Designing a nanobody against a DUF4382 domain-containing protein from Roseivirga

Target sequence: MKKLILSTFALLLVLSCSDEPAPFEAYPQTHDIRFTIEASDKRGSEIDLDIEGDNLDISWRSSSNDNLPLDISYPNTTVAYLTIATINYRDLSEVQVGVPFEPYTIKMTIRVDDEIVESKEVTISESGQVDFVNYSFQ

Starting nanobody sequence: QVQLVETGGGLVQPGGSLKLSCAASGSIDNFQVVGWYRQAPGKQRELVATMMRFGSIHSEDSVKGRFTISRDNAKNTVYLQMNSLKPEDTAVYYCNAQDRYDSSDEYWGQGTQVTVSS

Predicted structure:
């Protein structure tokens, strides 16, 4: 009985000395998550935002073509290990027969606790072009 | 690596229909975007239709109302239903997908020929 208690205490002390959590063992975490899209031109678009993980499924879907610039925040969001935040973009520029597509740029940014964790600048060069950026909580 | 294989192309009369299939070697739930592109002889490849993982669909204006993209996650297959076909729809049709977890990972099929002529 006393030997088992001493062994258990020694094991707890070893675990305490090595109990600095690995990143995945420190979950769940609570964060402020912010999505922004800037554009060089006023264009029609379709935008989807997602935060998906264990017991979490936050989504936002654009309801019109007039979405730029975009700035949407999800404060105090509790995320599990490997939760993924995603910005999805689709160009919906008006297409006219015989008129070349005018390229423009977008900048998609994901911020966590006011820090940029992902940013992607993309040249949109054709009608209906899609792109996305994501960040995995690890 | 994921492989994409297109089938269902062929020769069809104007006004006819075809259904293209794109079989993936892995789960298509791992794709953020799936789509169909086409390339006619001497032309650049152009977008035909895309579907985002959540089911949102875009189609090029020239095919809107005639072509419908769809998917069957259980079969890991993406489809393009093509109705009211015109000679200008003649092209090689390619399936495309972008990985959900790495936006730099993009997959292309080898293509299937669609020919619309009388």
């Amino acid at each position: 009985m006393k030997k088992l208690i001493l062994s258990t205490f020694a094991l707890l002390l070893v675990l305490s000395c090595s109990d600095e959590p690995a990143p995945f063992e420190a979950y769940p975490q609570t964060h402020d998550i912010r999505f922004t899209i800037e554009a060089s031109d006023k264009r029609g678009s379709e935008i989807d935002l997602d935060i998906e993980g264990d017991n979490l499924d936050i989504s936002w879907r654009s309801s019109s073509n007039d979405n730029l610039p975009l700035d949407i925040s999800y404060p105090n969001t509790t995320v599990a290990y490997l939760t993924i935040a995603t910005i999805n973009y689709r160009d919906l520029s008006e297409v006219q027969v015989g008129v070349p597509f005018e390229p423009y740029t977008i900048k998609m940014t994901i911020r966590v606790d006011d820090e940029i964790v992902e940013s992607k600048e993309v040249t949109i060069s054709e009608s209906g072009q899609v792109d996305f950026v994501n960040y995995s909580f690890q | 690596q994921v492989q994409l294989v297109e089938t269902g192309g062929g020769l069809v009369q104007p006004g006819g229909s075809l259904k293209l299939s794109c079989a993936a070697s892995g789960s298509i739930d791992n794709f953020q975007v799936v789509g169909w592109y086409r390339q006619a002889p001497g032309k650049q490849r152009e977008l035909v239709a895309t579907m985002m993982r959540f089911g949102s669909i875009h189609s090029e204006d020239s095919v809107k109302g005639r072509f419908t993209i769809s998917r069957d996650n259980a079969k890991n297959t993406v489809y393009l239903q093509m109705n009211s076909l015109k000679p200008e729809d003649t092209a090689v049709y390619y399936c495309n997908a972008q990985d959900r977890y790495d936006s730099s990972d993009e997959y292309w099929g080898q293509g299937t020929q669609v020919t619309v002529s009388s």

All structures and binding outcomes described here were computed rather than measured.

1. In silico, the Ser103Gln variant's affinity was on par with that of the starting nanobody, the first baseline. In the binder's CDR3 loop, Ser103 lay against target Phe132, and glutamine did the same. The longer side chain apparently found nothing more to offer, and serine was kept.

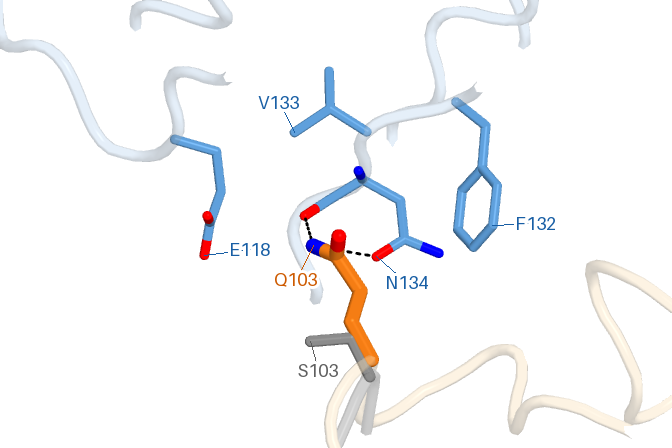
Ser103Gln is shown near target Glu118, Phe132 and Asn134, with the old binder laid onto the new pose, the old side chain gray, the new one orange and target residues blue. The close-ups each come from a single predicted structure, whose polar contacts are dashed; only those that persist from model to model count as bonds in the text.

2. Under Ser56Asp, predicted affinity moved downward. Ser56, in the binder's CDR2, had hydrogen-bonded to target Glu46 and Arg90, whereas the variant could not be placed reliably on the target. Repulsion from Glu46 may have outweighed any attraction to Arg90, a conflict that a neutral hydroxyl avoids. Serine stayed.

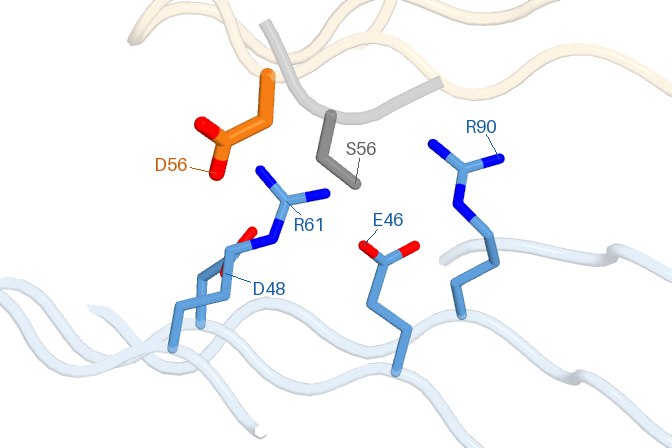
Ser56Asp is shown with target Glu46, Asp48, Arg61 and Arg90.

3. Phe54His with Gln98Pro gave a predicted improvement on the baseline. In CDR2, Phe54 had rested against target Asp48, Asp50, Glu52 and Arg61. Histidine still touched Asp50 and Arg61 and added a hydrogen bond to Asp50, plausibly suiting this charged patch. In CDR3, proline contacted target Phe132 as glutamine had. Binder Met52 gained contact with target Glu46 and Asp48, while binder Gln32 lost its hydrogen bond to target Asn88. Neither mutation could be credited alone, and both entered the baseline.

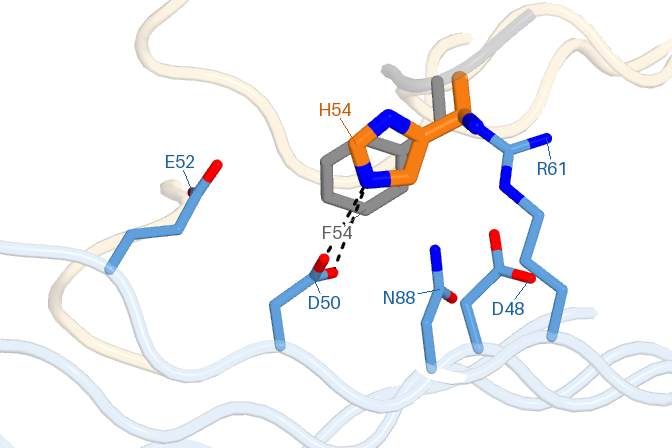
Phe54His is shown with target Asp48, Asp50, Glu52 and Arg61.

4. In silico, the Tyr101Arg variant's affinity improved greatly over the baseline. The CDR3 tyrosine had leaned on target Ile84, while arginine only grazed target Lys120. Binder Val33 gained contact with target Asp131 and Phe132, and binder Leu47 with target Gln129, but binder Arg100 lost its salt bridge to target Glu52. These mixed changes did not readily explain so large a gain. Arg101 was carried forward.

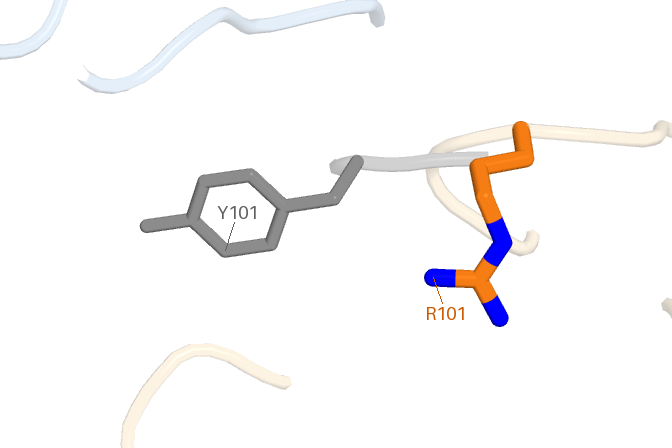
Tyr101Arg is shown with the old binder laid onto the new pose and no target residue near enough to draw.

5. Under His54Tyr, predicted affinity hardly moved. In this baseline, histidine hydrogen-bonded to target Asp50 and Arg61. Tyrosine still lay against both but bonded to target Glu52 instead, and binder Arg53 lost a backbone hydrogen bond to target Asn88. One polar ring seemed about as useful as the other, and histidine remained.

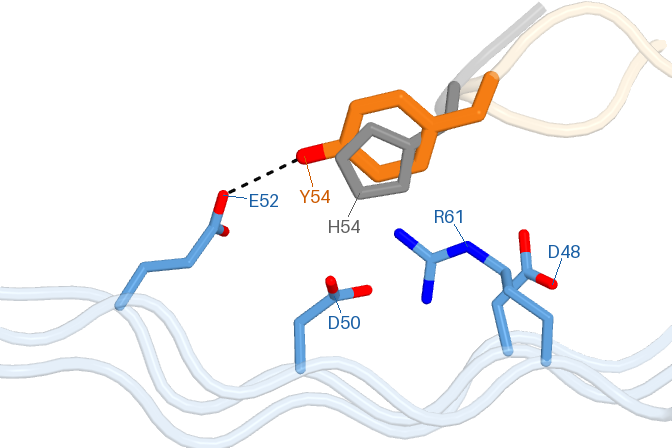
His54Tyr is shown with target Asp48, Asp50, Glu52 and Arg61.

6. Arg53Ser with Arg100Thr produced a large predicted regression from the baseline. Binder Arg53 had formed salt bridges with target Asp50 and Glu52, while serine offered only a hydrogen bond to target Asn88. Binder Arg100 had paired with target Glu118 and bonded to target Asn134, while threonine kept only the contact with target Phe132. Removing two positive charges from an acidic surface probably caused the loss, though their shares could not be separated. Both arginines stayed.

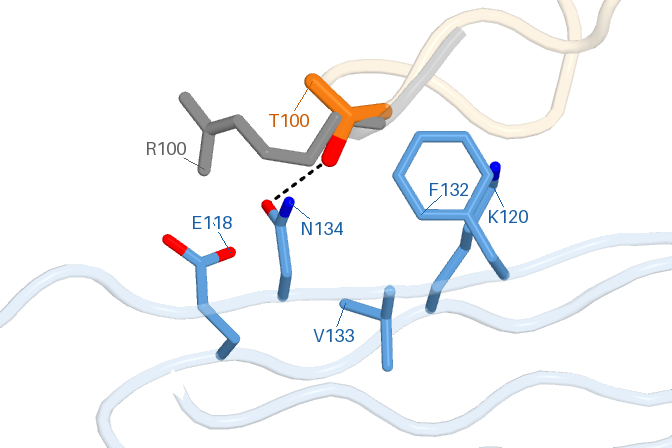
Arg100Thr is shown with target Glu118, Lys120, Phe132 and Asn134.

7. In silico, the affinity of the variant carrying Arg53Tyr and His54Arg improved over the baseline. In effect, CDR2's positive charge moved along by one residue. Arg54 took over the salt bridges to target Asp50 and Glu52 and added one to target Asp57, while binder Tyr53 lay against the first two and hydrogen-bonded to Glu52. Binder Arg100 also regained its bridge to target Glu52, and binder Gln32 its bond to target Asn88. Fuller pairing with the acidic cluster was a likely reason for the gain, and both mutations joined the baseline.

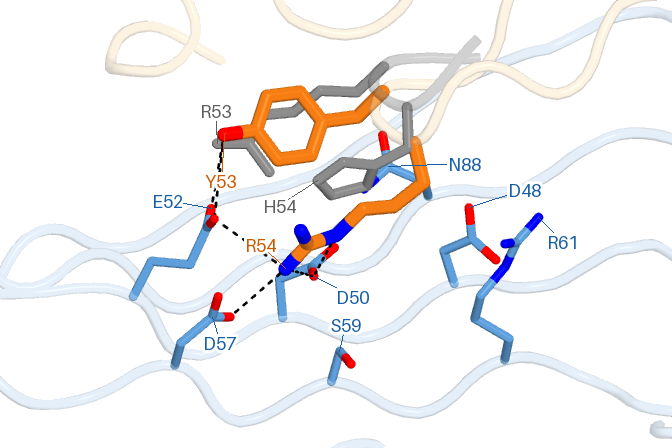
Arg53Tyr and His54Arg are shown with target Asp48, Asp50, Glu52 and Asp57.

8. Under Arg54Tyr, predicted affinity fell. Tyrosine touched target Asp48, Asp50 and Arg61 and hydrogen-bonded to Asp50, but the salt bridges at this position were gone. Neighbouring binder Tyr53 also lost its bond to target Glu52. This single mutation suggested that the acidic cluster preferred a long, positively charged side chain to a neutral ring. Arg54 was retained.

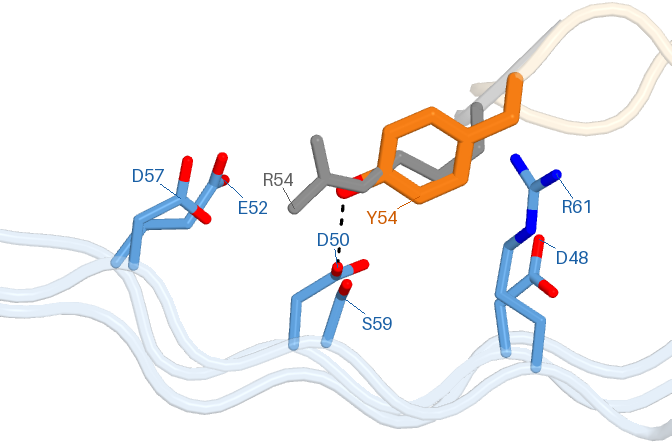
Arg54Tyr is shown with target Asp48, Asp50, Glu52, Asp57 and Arg61.

9. Arg54Phe with Arg101Tyr brought a steep predicted drop from the baseline. Binder Arg54 had bridged the acidic cluster, and binder Arg101 by now touched target Ile84 and hydrogen-bonded to the backbone of target Leu82. With both starting residues restored, no dependable binding arrangement emerged. The result agreed with the earlier single mutations favoring arginine at each position, and the baseline stood.

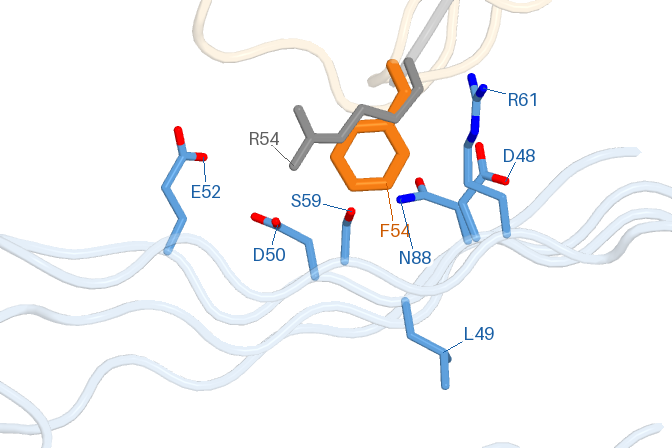
Arg54Phe is shown with target Asp48, Asp50, Glu52 and Arg61.

10. In silico, the Asp102Ser variant's affinity declined sharply relative to the baseline. Aspartate and serine alike only brushed target Phe132 and Asn134, although binder Leu47 and His58 lost packing against target Glu126 and Gly128, respectively. The direct contacts did not explain the loss. Aspartate might have helped to shape CDR3, and it was kept.

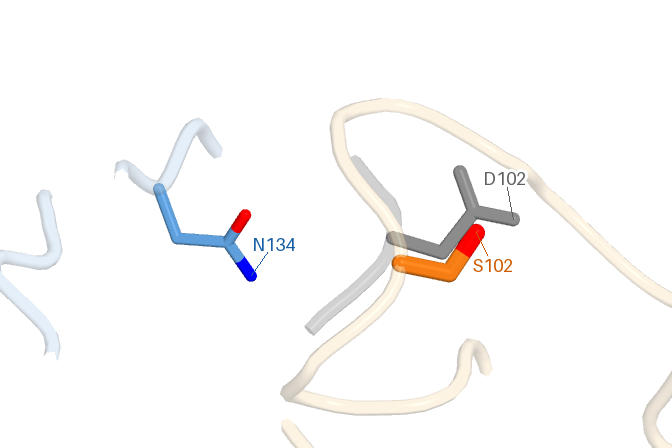
Asp102Ser is shown beside target Asn134.

11. Under Gln32Asp and Arg100Asn, predicted affinity moved far downward. In CDR1, Gln32 had bonded to target Asn88 and rested on target Phe132, while binder Arg100 had engaged target Glu52, Ile84 and Asn134. The variant's placement was too uncertain to assign new contacts. Adding a negative charge while removing a positive one probably suited this acidic target poorly, and neither mutation was adopted.

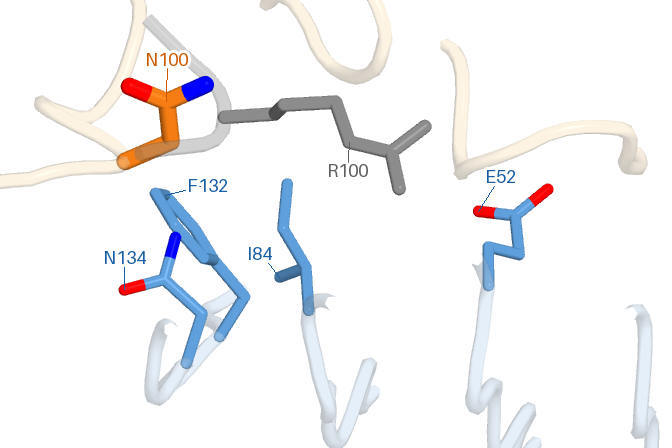
Arg100Asn is shown near target Glu52, Ile84, Phe132 and Asn134, with the variant laid onto the earlier design's pose.

12. Val33Thr yielded a predicted improvement on the baseline. The CDR1 valine had sat against target Asn88, Val130 and Phe132. Threonine, which has a similar branched shape with a hydroxyl in place of one methyl, kept the Val130 contact and hydrogen-bonded to Asn88. It appeared to match a site that was part polar and part hydrophobic. Binder Arg100 also gained a hydrogen bond to target Thr86, and Thr33 entered the baseline.

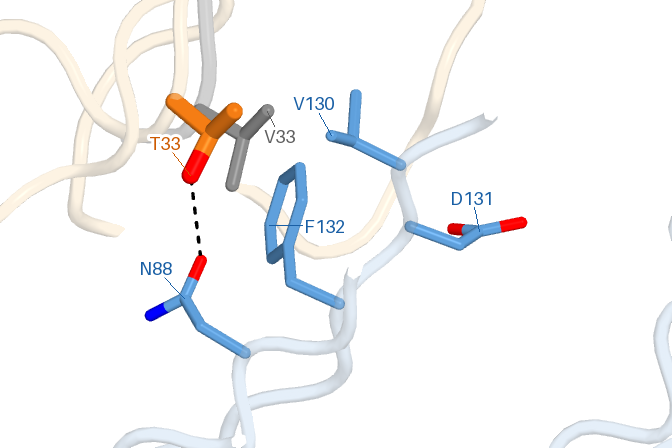
Val33Thr is shown with target Asn88, Val130, Asp131 and Phe132.

13. In silico, the affinity of the variant carrying Arg54Ser and Ile57Leu fell far below the baseline. Serine bonded to target Asp48 and touched target Arg61, but gave up arginine's salt bridges to target Asp50, Glu52 and Asp57. At binder position 57, either side chain scarcely reached target Arg90. The lost bridges were the likelier cause, although the leucine was not tested alone. Both mutations were dropped.

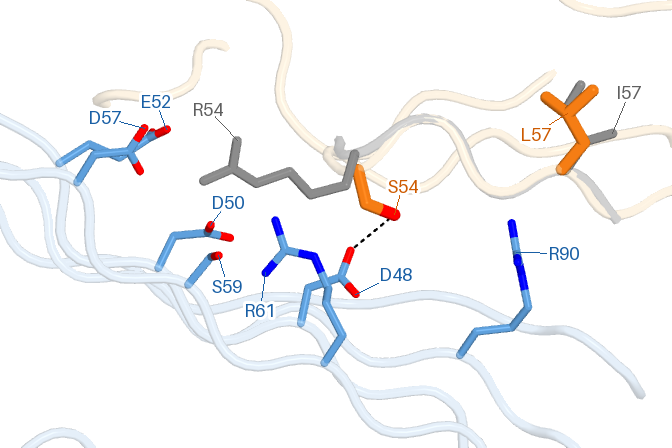
Arg54Ser and Ile57Leu are shown with target Asp48, Asp50, Glu52, Asp57 and Arg90.

14. Under Ser56His and Arg100Asn, predicted affinity dropped steeply. Histidine bonded to target Asp48 in place of serine's partners, target Glu46 and Arg90. Asparagine merely lay against target Phe132, without arginine's links to target Glu52, Ile84, Thr86 and Asn134. The binder also shifted on the target, and a new salt bridge from binder Arg45 to target Glu126 evidently did not compensate. Either the added bulk or the lost charge could have been responsible, and the baseline was unchanged.

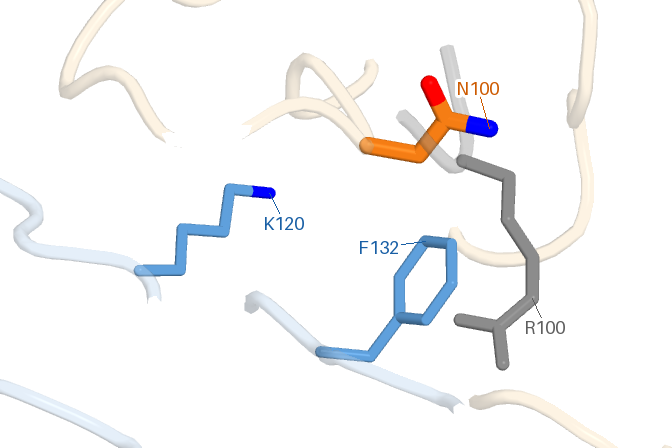
Arg100Asn is shown near target Lys120 and Phe132, with the old binder laid onto the new pose.

15. Arg101Ile with Asp102Glu was a large predicted regression from the baseline. Binder Arg101 had hydrogen-bonded to the backbone of target Leu82, which an isoleucine side chain cannot do, while binder Asp102 had only skimmed the target. Glutamate preserved the charge but lengthened the side chain. No trustworthy model of the complex resulted, so the cause remained uncertain, and neither mutation was kept.

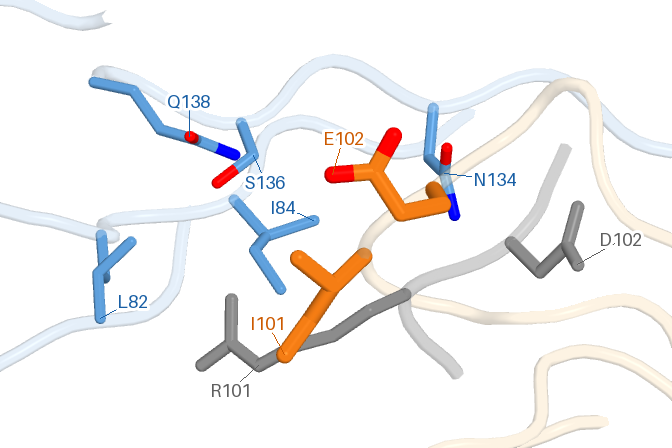
Arg101Ile and Asp102Glu are shown with target Leu82, Ile84, Asn134 and Ser136.

16. In silico, the affinity of the variant carrying Thr33Asp and Asp102Gln declined relative to the baseline. Binder Asp33 kept threonine's bond to target Asn88 and its contact with target Val130. Binder Gln102 made no consistent contact, and binder Arg100 lost its bond to target Thr86. A charge beside the hydrophobic Val130, the removal of binder Asp102, or both may have been costly. The variant was set aside.

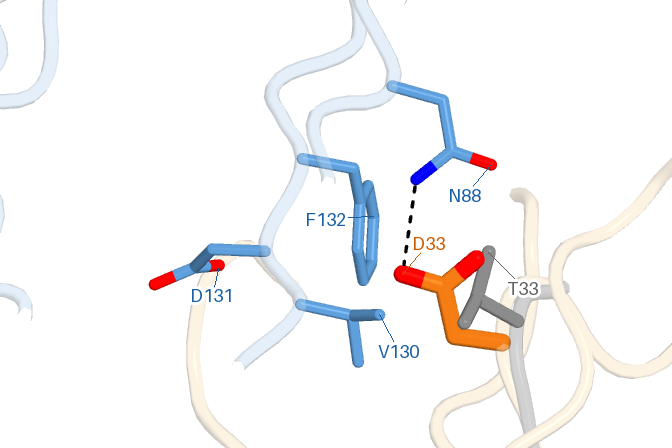
Thr33Asp is shown with target Asn88, Val130, Asp131 and Phe132.

The best design overall was variant 12, which differed from the start by Val33Thr, Arg53Tyr, Phe54Arg, Gln98Pro and Tyr101Arg. It was predicted to bind far better than the starting nanobody, and its interface was modelled with confidence.

Final nanobody sequence: QVQLVETGGGLVQPGGSLKLSCAASGSIDNFQTVGWYRQAPGKQRELVATMMYRGSIHSEDSVKGRFTISRDNAKNTVYLQMNSLKPEDTAVYYCNAPDRRDSSDEYWGQGTQVTVSS

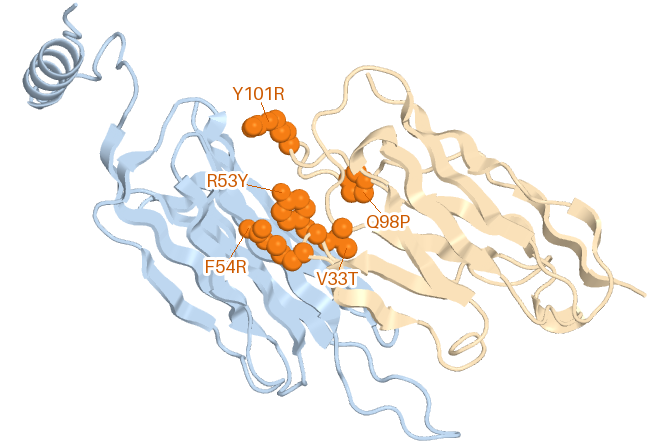
The whole final complex is shown with the target pale blue, the binder pale orange and the side chains that differ from the start as orange spheres.

The predictions favored a binder that met the target's acidic strands with long, positive side chains. Binder Arg54 paired with target Asp50, Glu52 and Asp57, and binder Arg100 also reached target Glu52. Arginine at binder position 101 and aspartate at 102 were strongly favored over tyrosine and serine, respectively, although their sparse contacts did not show why.

Small hydroxyl-bearing side chains were favored at two other sites: binder Thr33 against target Asn88 and Val130, and binder Ser56 against target Glu46 and Arg90. Binder Thr50, Met52 and His58 also gathered around target Arg90 but were never varied, and binder Gln32 and Pro98 covered target Phe132. The binder's Tyr53 and Pro98 each arrived with another mutation, so their separate value remained unknown.

The predictions argued against replacing binder Arg54 with a neutral residue, putting aspartate at binder position 56, or assuming that a residue with little target contact was free to change. Every variant that removed binder Arg100 or added an acid to CDR1 also fared worse, though each carried a second mutation.